# Sequence Changes in a Nanobody Against an Actinomycete Carrier Domain

Target, a carrier domain-containing protein from Actinomycetes (possibly one domain of a longer chain): MTTKHLTQRQVRTWMVRRVAELLKVAPEAVSPQAVFGELGLSSLQAVQLAAELEEFTGRQISATVVYEYPTIEEAAAYAAGA

Starting binder, a nanobody numbered sequentially along its chain: QVQLQESGGGLVQAGGSLRLSCATSTHLSSIYFLAWFRQAPGKEREFVAVLKIRRDRTDYANSVKNRFTISRDNAKNTVYLQMNSLKPEDTAVYYCAARWSRPGGSPSPNGFNWGQGTQVTVSS

This is the structural model for those sequences.
């Protein structure tokens, strides 16, 4: 797997869209600063998001990333290598 | 639609081992990820382990790290969960779940299924 050179902003934008799709809400309803638990992701959705984030960024991403980095902003910073 | 069938559950004494199998109805190369979850009575299903097929990478819940190992046999279209050093708190119904890939390797938006579950009971 090849690590991509993505910015935190690019990863954040991708994550907002993907979380909105998983929760079946408009992207405007997904704040990058809200805690993932407040957004309502199930544990299965968290595993799915982590696997897709790994594919998108090319970085190794733990299946528990949403608990380690509890907002989209924090997870995106981590995934982008900040 | 990919079918999943778990097997290998049973009753075992604490400290013992079991190997669970998840047989799939398709070649493993068409699967994006295969994960194990478990559900104890009165609790929500919780993540146990995942095999990310294209990356050939695994990850585990902290509670099972270094005791459980996920592996596969491509010829048999089967993913395994080897469970060592079992504890009574590992008692649960174990489910495999898989999301399959589109031909280009990206995850299918509609391609997901659960197995029916297999009971693991660890006596003290």
């Amino acid at each position: 797997m090849t690590t991509k050179h993505l910015t935190q902003r690019q990863v954040r934008t991708w994550m907002v869209r993907r979380v909105a799709e998983l929760l079946k809400v408009a992207p405007e309803a997904v704040s990058p600063q809200a805690v993932f638990g407040e957004l309502g992701l199930s544990s299965l959705q968290a595993v799915q998001l982590a696997a897709e984030l790994e594919e998108f960024t090319g970085r190794q991403i733990s299946a528990t990333v949403v608990y380690e980095y509890p907002t989209i902003e924090e997870a995106a910073a981590y995934a982008a290598g900040a | 639609q990919v079918q999943l069938q778990e097997s290998g559950g049973g009753l075992v004494q604490a400290g013992g081992s079991l190997r669970l199998s998840c047989a799939t109805s398709t070649h493993l190369s068409s699967i994006y990820f295969l994960a194990w979850f478990r559900q104890a009575p009165g609790k929500e299903r919780e993540f146990v382990a995942v095999l990310k097929i294209r990356r050939d990478r695994t990850d585990y819940a902290n509670s099972v790290k270094n005791r459980f190992t996920i592996s596969r046999d491509n010829a048999k279209n089967t993913v395994y969960l080897q469970m060592n050093s079992l504890k009574p708190e590992d008692t649960a119904v174990y489910y495999c779940a898989a999301r399959w890939s589109r031909p280009g390797g990206s995850p299918s938006p509609n391609g997901f299924n659960w197995g029916q579950g297999t009971q693991v009971t660890v006596s003290s």

Every structure and every effect on binding described here is a computational prediction, not a measurement.

## 1. Trial 1: F112E

The first replacement puts a glutamate at position 112, in the binder's CDR3. In the starting design, Phe112 packs against Leu44, at the start of a target helix.

It is through F112E that the binder is modified, and its predicted affinity for the target rises by a large margin. The replacement is carried forward, and the modified binder becomes the parent.

Glu112 still packs against Leu44 and adds a hydrogen bond to the target's Ser42, in the adjoining loop. A plausible reading is that a charged, polar side chain suits this mixed surface better than a purely hydrophobic ring.

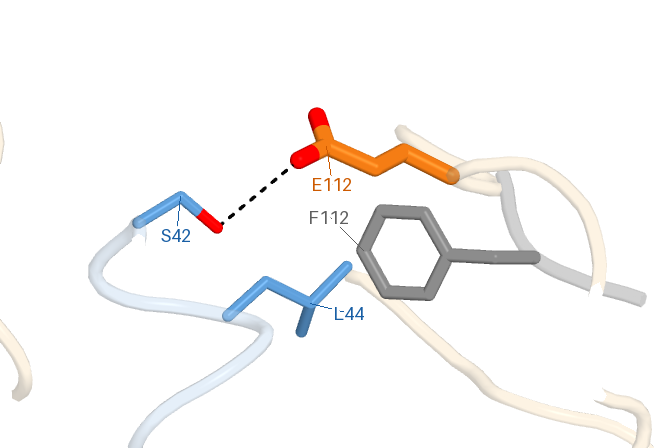
Close-up of F112E, with the old binder laid onto the new pose: the old side chain is gray, the new one orange, and the target's Ser42 and Leu44 blue. Dashes in these pictures mark polar contacts in a single prediction; only those that persist from model to model count as bonds in the text.

## 2. Trial 2: Y32V

Position 32 lies in CDR1. In the parent, Tyr32 packs against two glutamates on a target helix, Glu52 and Glu55. The replacement is valine, which is smaller and has neither ring nor hydroxyl.

Regarding the target, the Y32V variant is predicted to be a worse binder than the parent, which stays unchanged.

Val32 makes only slight contact with the target's Ala51 and Glu55, and the binder's Pro107 loses its packing against Glu52. The likely reason is size: valine is too short to cover the surface that tyrosine covers.

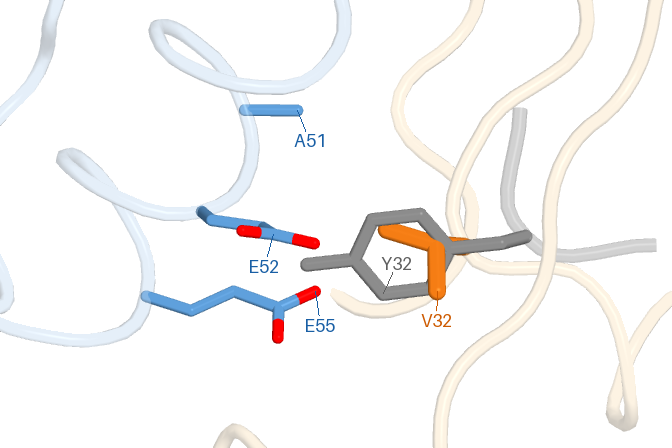
Close-up of Y32V, with the target's Ala51, Glu52 and Glu55.

## 3. Trial 3: R57N

Arg57, in CDR2, forms a salt bridge with the target's Glu54, and both hydrogen-bonds to and packs against Gln60. Asparagine is shorter and uncharged.

By the computation, R57N appears to be roughly neutral for binding, and the parent is kept.

Asn57 gives up the contacts with Gln60 but hydrogen-bonds to Glu54. Perhaps this remaining polar link is enough to make up for the lost charge pairing.

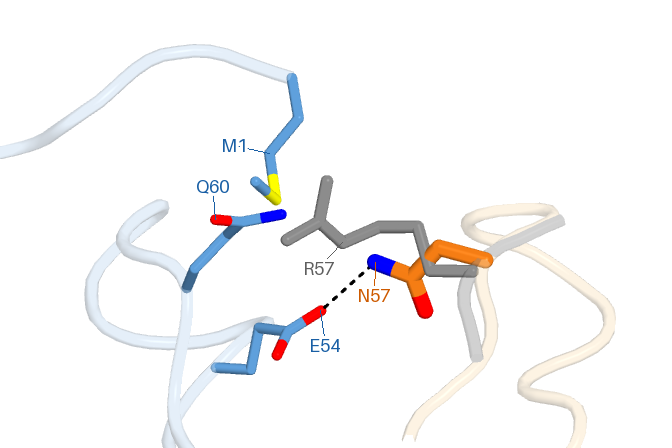
Close-up of R57N, with the target's Met1, Glu54 and Gln60.

## 4. Trial 4: R99Y

In CDR3, Arg99 packs against the target's Gln48 and hydrogen-bonds to it. The replacement is tyrosine, which exchanges a flexible positive charge for an aromatic ring.

The binder is changed by R99Y. What follows for binding is a predicted impairment, so the parent stands.

Tyr99 keeps both contacts with Gln48 and adds packing against Leu44. The contacts therefore do not explain the result. Loss of the positive charge, facing a target helix rich in glutamate, is one possible cause.

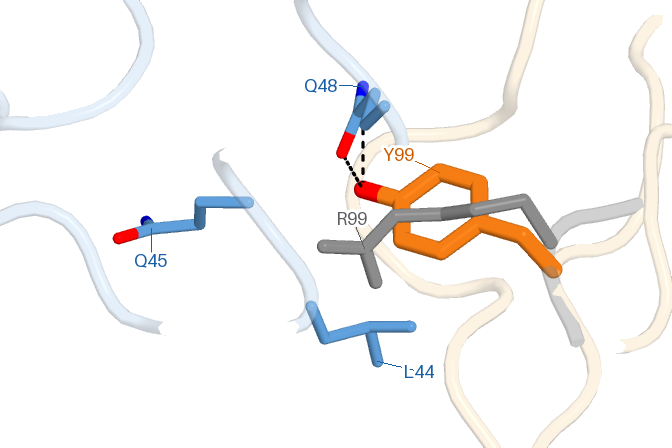
Close-up of R99Y, with the target's Leu44, Gln45 and Gln48.

## 5. Trial 5: F33L

Phe33, next to Tyr32 in CDR1, packs against Leu44, Val47 and Gln48 on the target. Leucine keeps the hydrophobic character but is smaller and has no ring.

F33L yields a binder that, compared to the parent, is predicted to grip the target more firmly. It becomes the new parent.

Leu33 retains Val47 and Gln48 but not Leu44. Elsewhere, Lys52 now packs against Ala51 and Pro107 against Gln48, while Lys52 loses a hydrogen bond to the backbone of Ile61 and Asp59 loses its contacts with Ser62. A smaller side chain may let the neighboring loops settle closer, though the exchange of contacts is mixed.

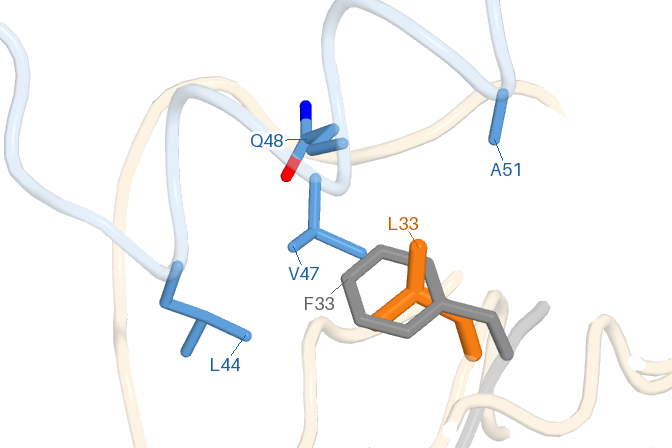
Close-up of F33L, with the target's Leu44, Val47, Gln48 and Ala51.

## 6. Trial 6: P109Q

Pro109 lies in CDR3 and has no steady contact with the target. Glutamine is longer, flexible and polar.

Under P109Q, the predicted affinity of this binder hardly moves, and the parent is retained.

Gln109 packs against the target's Glu21, while Pro107 loses its packing against Gln48. The gain and the loss may roughly cancel.

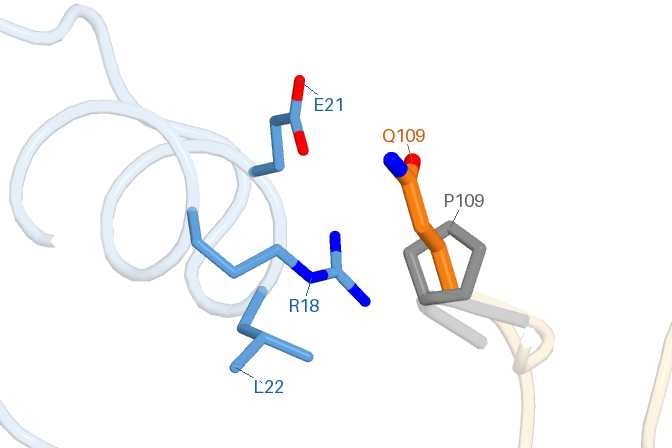
Close-up of P109Q, with the target's Arg18, Glu21 and Leu22.

## 7. Trial 7: Y32S

Position 32 is changed again, now to serine. In the current parent, Tyr32 packs against Ala51, Glu52 and Glu55 and hydrogen-bonds to Glu55. Serine keeps a hydroxyl but loses the ring.

It is through Y32S that the binder is modified, and its predicted affinity for the target falls. The parent remains.

Ser32 has no steady contact with the target, and Pro107 loses its packing against both Gln48 and Glu52. A hydroxyl on so short a side chain probably cannot stand in for the aromatic surface.

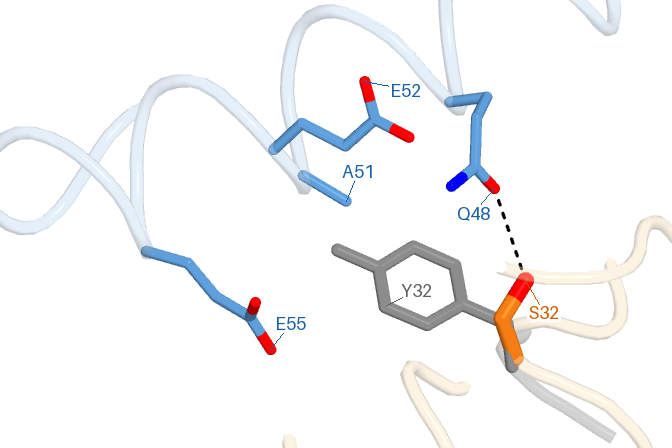
Close-up of Y32S, with the target's Gln48, Ala51, Glu52 and Glu55.

## 8. Trial 8: A98T

Ala98, in CDR3, makes only marginal contact with the target's Leu44. Threonine is slightly larger and brings a hydroxyl.

Regarding the target, the A98T variant is predicted to be about as good a binder as the parent, which is kept.

Thr98 touches Leu44 as lightly as alanine did. A position so little engaged with the target probably has little influence on binding.

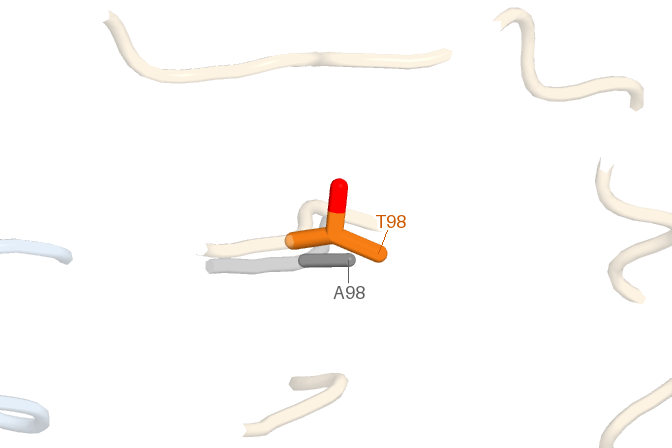
Close-up of A98T, where no target residue is close enough to be drawn.

## 9. Trial 9: Y32E

Here Tyr32, with its packing against Ala51, Glu52 and Glu55 and its hydrogen bond to Glu55, is replaced by glutamate.

By the computation, Y32E appears to compromise binding, and the parent is unchanged.

Glu32 holds no steady contact. Leu33 exchanges Val47 for Leu44, Asp59 gains packing against Ser62, and Pro107 loses both Gln48 and Glu52. Besides the missing ring, a negative charge facing the target's own glutamates is likely to be repelled.

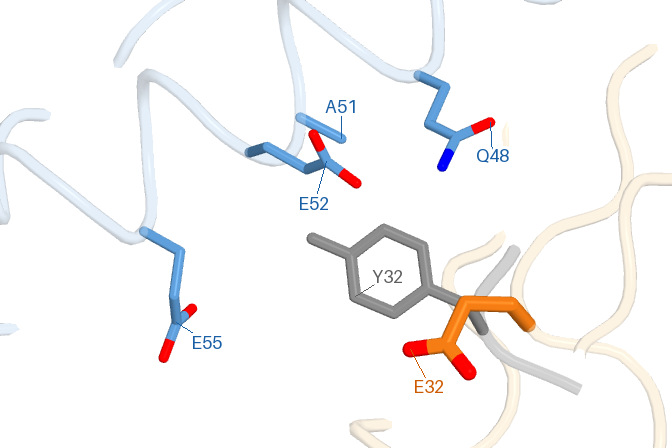
Close-up of Y32E, with the target's Gln48, Ala51, Glu52 and Glu55.

## 10. Trial 10: R55M

Arg55, in CDR2, packs against the target's Met1 and Glu55. Methionine is similarly long and flexible but uncharged.

The binder is changed by R55M. What follows for binding is, as predicted, no clear net effect, and the parent stays.

Met55 packs against Met1, Ala51, Glu54 and Glu55. The wider packing may offset the lost positive charge.

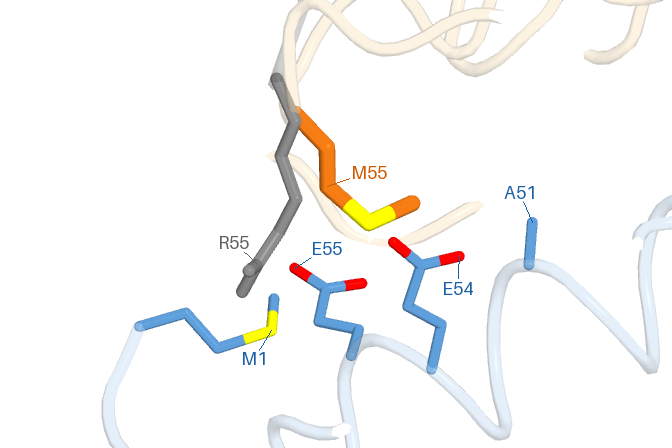
Close-up of R55M, with the target's Met1, Ala51, Glu54 and Glu55.

## 11. Trial 11: Y32R

Tyr32 is now exchanged for arginine, a long side chain whose positive charge is opposite to that of Glu52 and Glu55, which the tyrosine contacts along with Ala51.

Y32R yields a binder that, compared to the parent, is predicted to grip the target less firmly. The parent is kept.

Arg32 does form a salt bridge with Glu52, but the tyrosine's packing is gone. Leu33 gains Leu44, and Trp114 loses it. The charge pairing apparently does not make up for the lost aromatic contact.

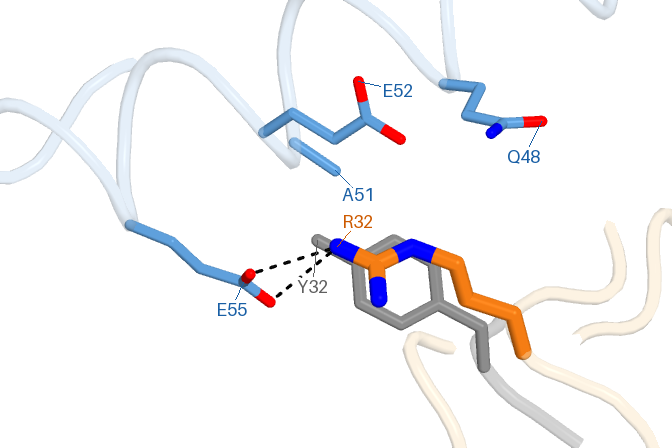
Close-up of Y32R, with the target's Gln48, Ala51, Glu52 and Glu55.

## 12. Trial 12: E112D

Glu112, introduced in the first trial, hydrogen-bonds to the target's Ser42 and packs against Leu44. Aspartate carries the same charge on a shorter side chain.

Under E112D, the predicted affinity of this binder stays about where it was, and the parent is retained.

Asp112 keeps the packing against Leu44 but not the hydrogen bond. That bond therefore seems dispensable, and the shared acidic character may matter more.

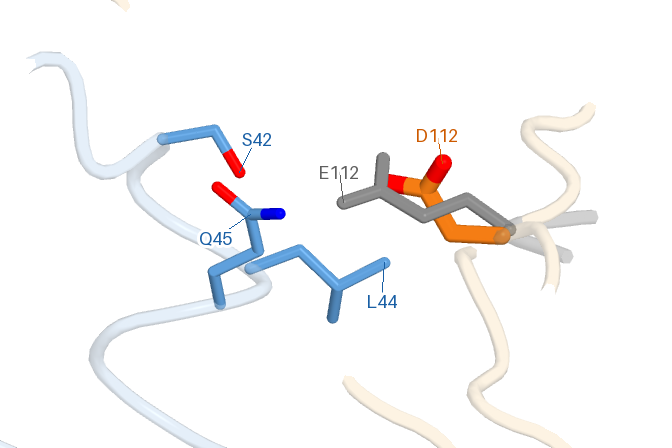
Close-up of E112D, with the target's Ser42, Leu44 and Gln45.

## 13. Trial 13: L33Q

Leu33 packs against the target's Val47 and Gln48. Glutamine is of comparable size but polar.

It is through L33Q that the binder is modified, and its predicted affinity for the target falls steeply. The parent stands.

Gln33 packs against the same two residues, and Phe47 even gains Tyr67, so the contact pattern does not show the damage. The probable cause is polarity: an amide is costly to bury where a hydrophobic side chain fits.

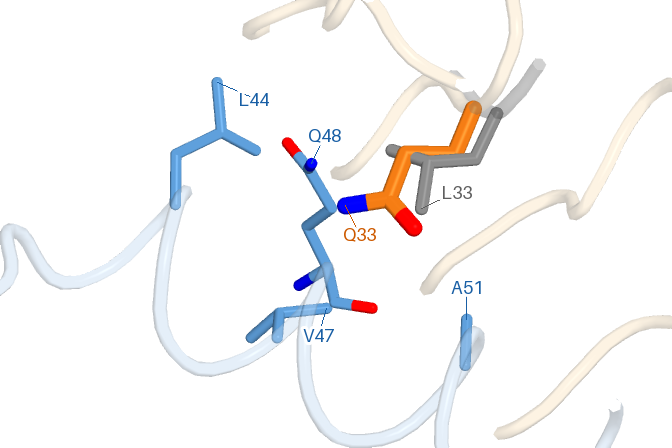
Close-up of L33Q, with the target's Leu44, Val47, Gln48 and Ala51.

## 14. Trial 14: Y32W

Tyr32, still packed on Ala51, Glu52 and Glu55 and hydrogen-bonded to Glu55, is replaced by tryptophan, a larger aromatic.

Regarding the target, the Y32W variant is predicted to be about as good a binder as the parent, which is kept.

Trp32 packs against Gln48, Ala51 and Glu52, without the hydrogen bond to Glu55. Asp59 gains a hydrogen bond to Ser62, while Leu33 and Pro107 lose Gln48. A broad aromatic face appears to be what this position needs.

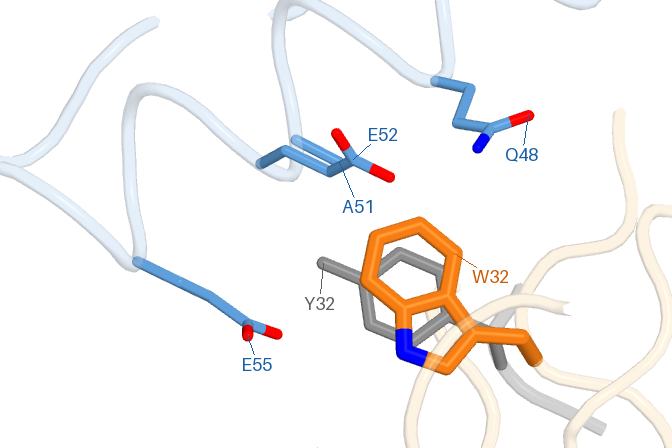
Close-up of Y32W, with the target's Gln48, Ala51, Glu52 and Glu55.

## 15. Trial 15: D59N

Asp59, in CDR2, packs against the target's Ala63 and hydrogen-bonds to its backbone. Asparagine has nearly the same shape but no charge.

By the computation, D59N appears to boost binding, and it is carried forward into a new parent.

Asn59 keeps both contacts and adds packing against Ser62. Phe47 gains Tyr67, and Lys52 gains a hydrogen bond to the backbone of Ile61. Removing a negative charge near an acidic target probably helps.

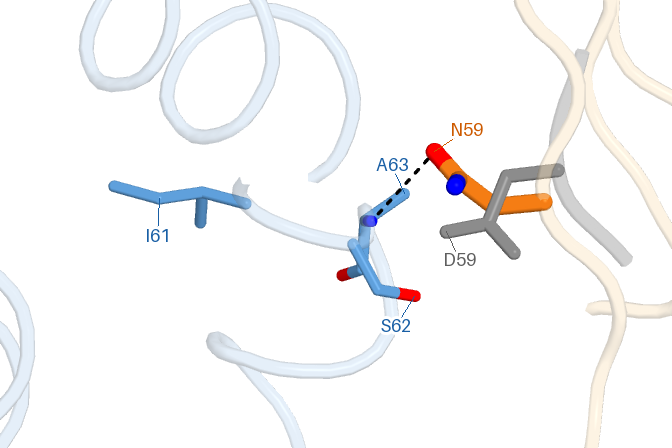
Close-up of D59N, with the target's Ile61, Ser62 and Ala63.

## 16. Trial 16: K52L

Lys52, in CDR2, packs against the target's Ala51, forms a salt bridge with Glu54 and hydrogen-bonds to the backbone of Ile61. Leucine can offer only hydrophobic contact.

The binder is changed by K52L. What follows for binding is a predicted impairment, and the parent remains.

Leu52 keeps Ala51 alone. Arg55 picks up a salt bridge with Glu54, but Tyr32 loses its contacts with Glu52 and Glu55. The loss of lysine's charge and polar bonds is the likely reason.

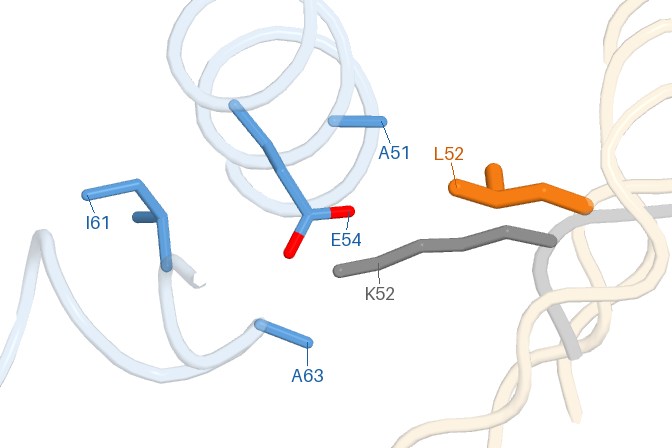
Close-up of K52L, with the target's Ala51, Glu54, Ile61 and Ala63.

## The final design

The best design carries F112E/F33L/D59N and is predicted to bind far better than the starting binder.

Final binder: QVQLQESGGGLVQAGGSLRLSCATSTHLSSIYLLAWFRQAPGKEREFVAVLKIRRDRTNYANSVKNRFTISRDNAKNTVYLQMNSLKPEDTAVYYCAARWSRPGGSPSPNGENWGQGTQVTVSS

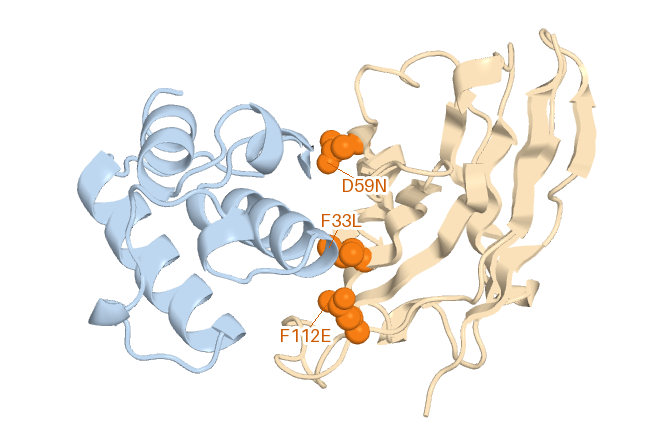
The whole final complex, with the target pale blue, the binder pale orange, and the side chains that differ from the start shown as orange spheres.

## What this target wants from a binder

The predictions favor a binder that lays a hydrophobic and aromatic surface along the target helix from Leu44 to Glu55 and places positive charge near its glutamates.

Position 32 calls for a broad aromatic: tyrosine and tryptophan are predicted to serve about equally, while valine, serine, glutamate and arginine all weaken binding. Position 33 calls for a hydrophobic side chain, leucine above phenylalanine, and glutamine is strongly disfavored. Position 52 favors lysine over leucine, and position 99 arginine over tyrosine, though the contacts leave the second preference unexplained.

At position 112 an acid is preferred to phenylalanine, and glutamate and aspartate do about equally well. At position 59 neutral asparagine is preferred to aspartate, so the value of a negative charge depends on where it sits. Positions 55, 57, 98 and 109 tolerate the single replacements tried there.

Phe37, Phe47, Val50 and Trp114 also line the modelled interface, but they were never varied, so their importance remains open. What the predictions advise against is shortening or charging position 32, putting a polar amide at position 33, and giving up the lysine at position 52.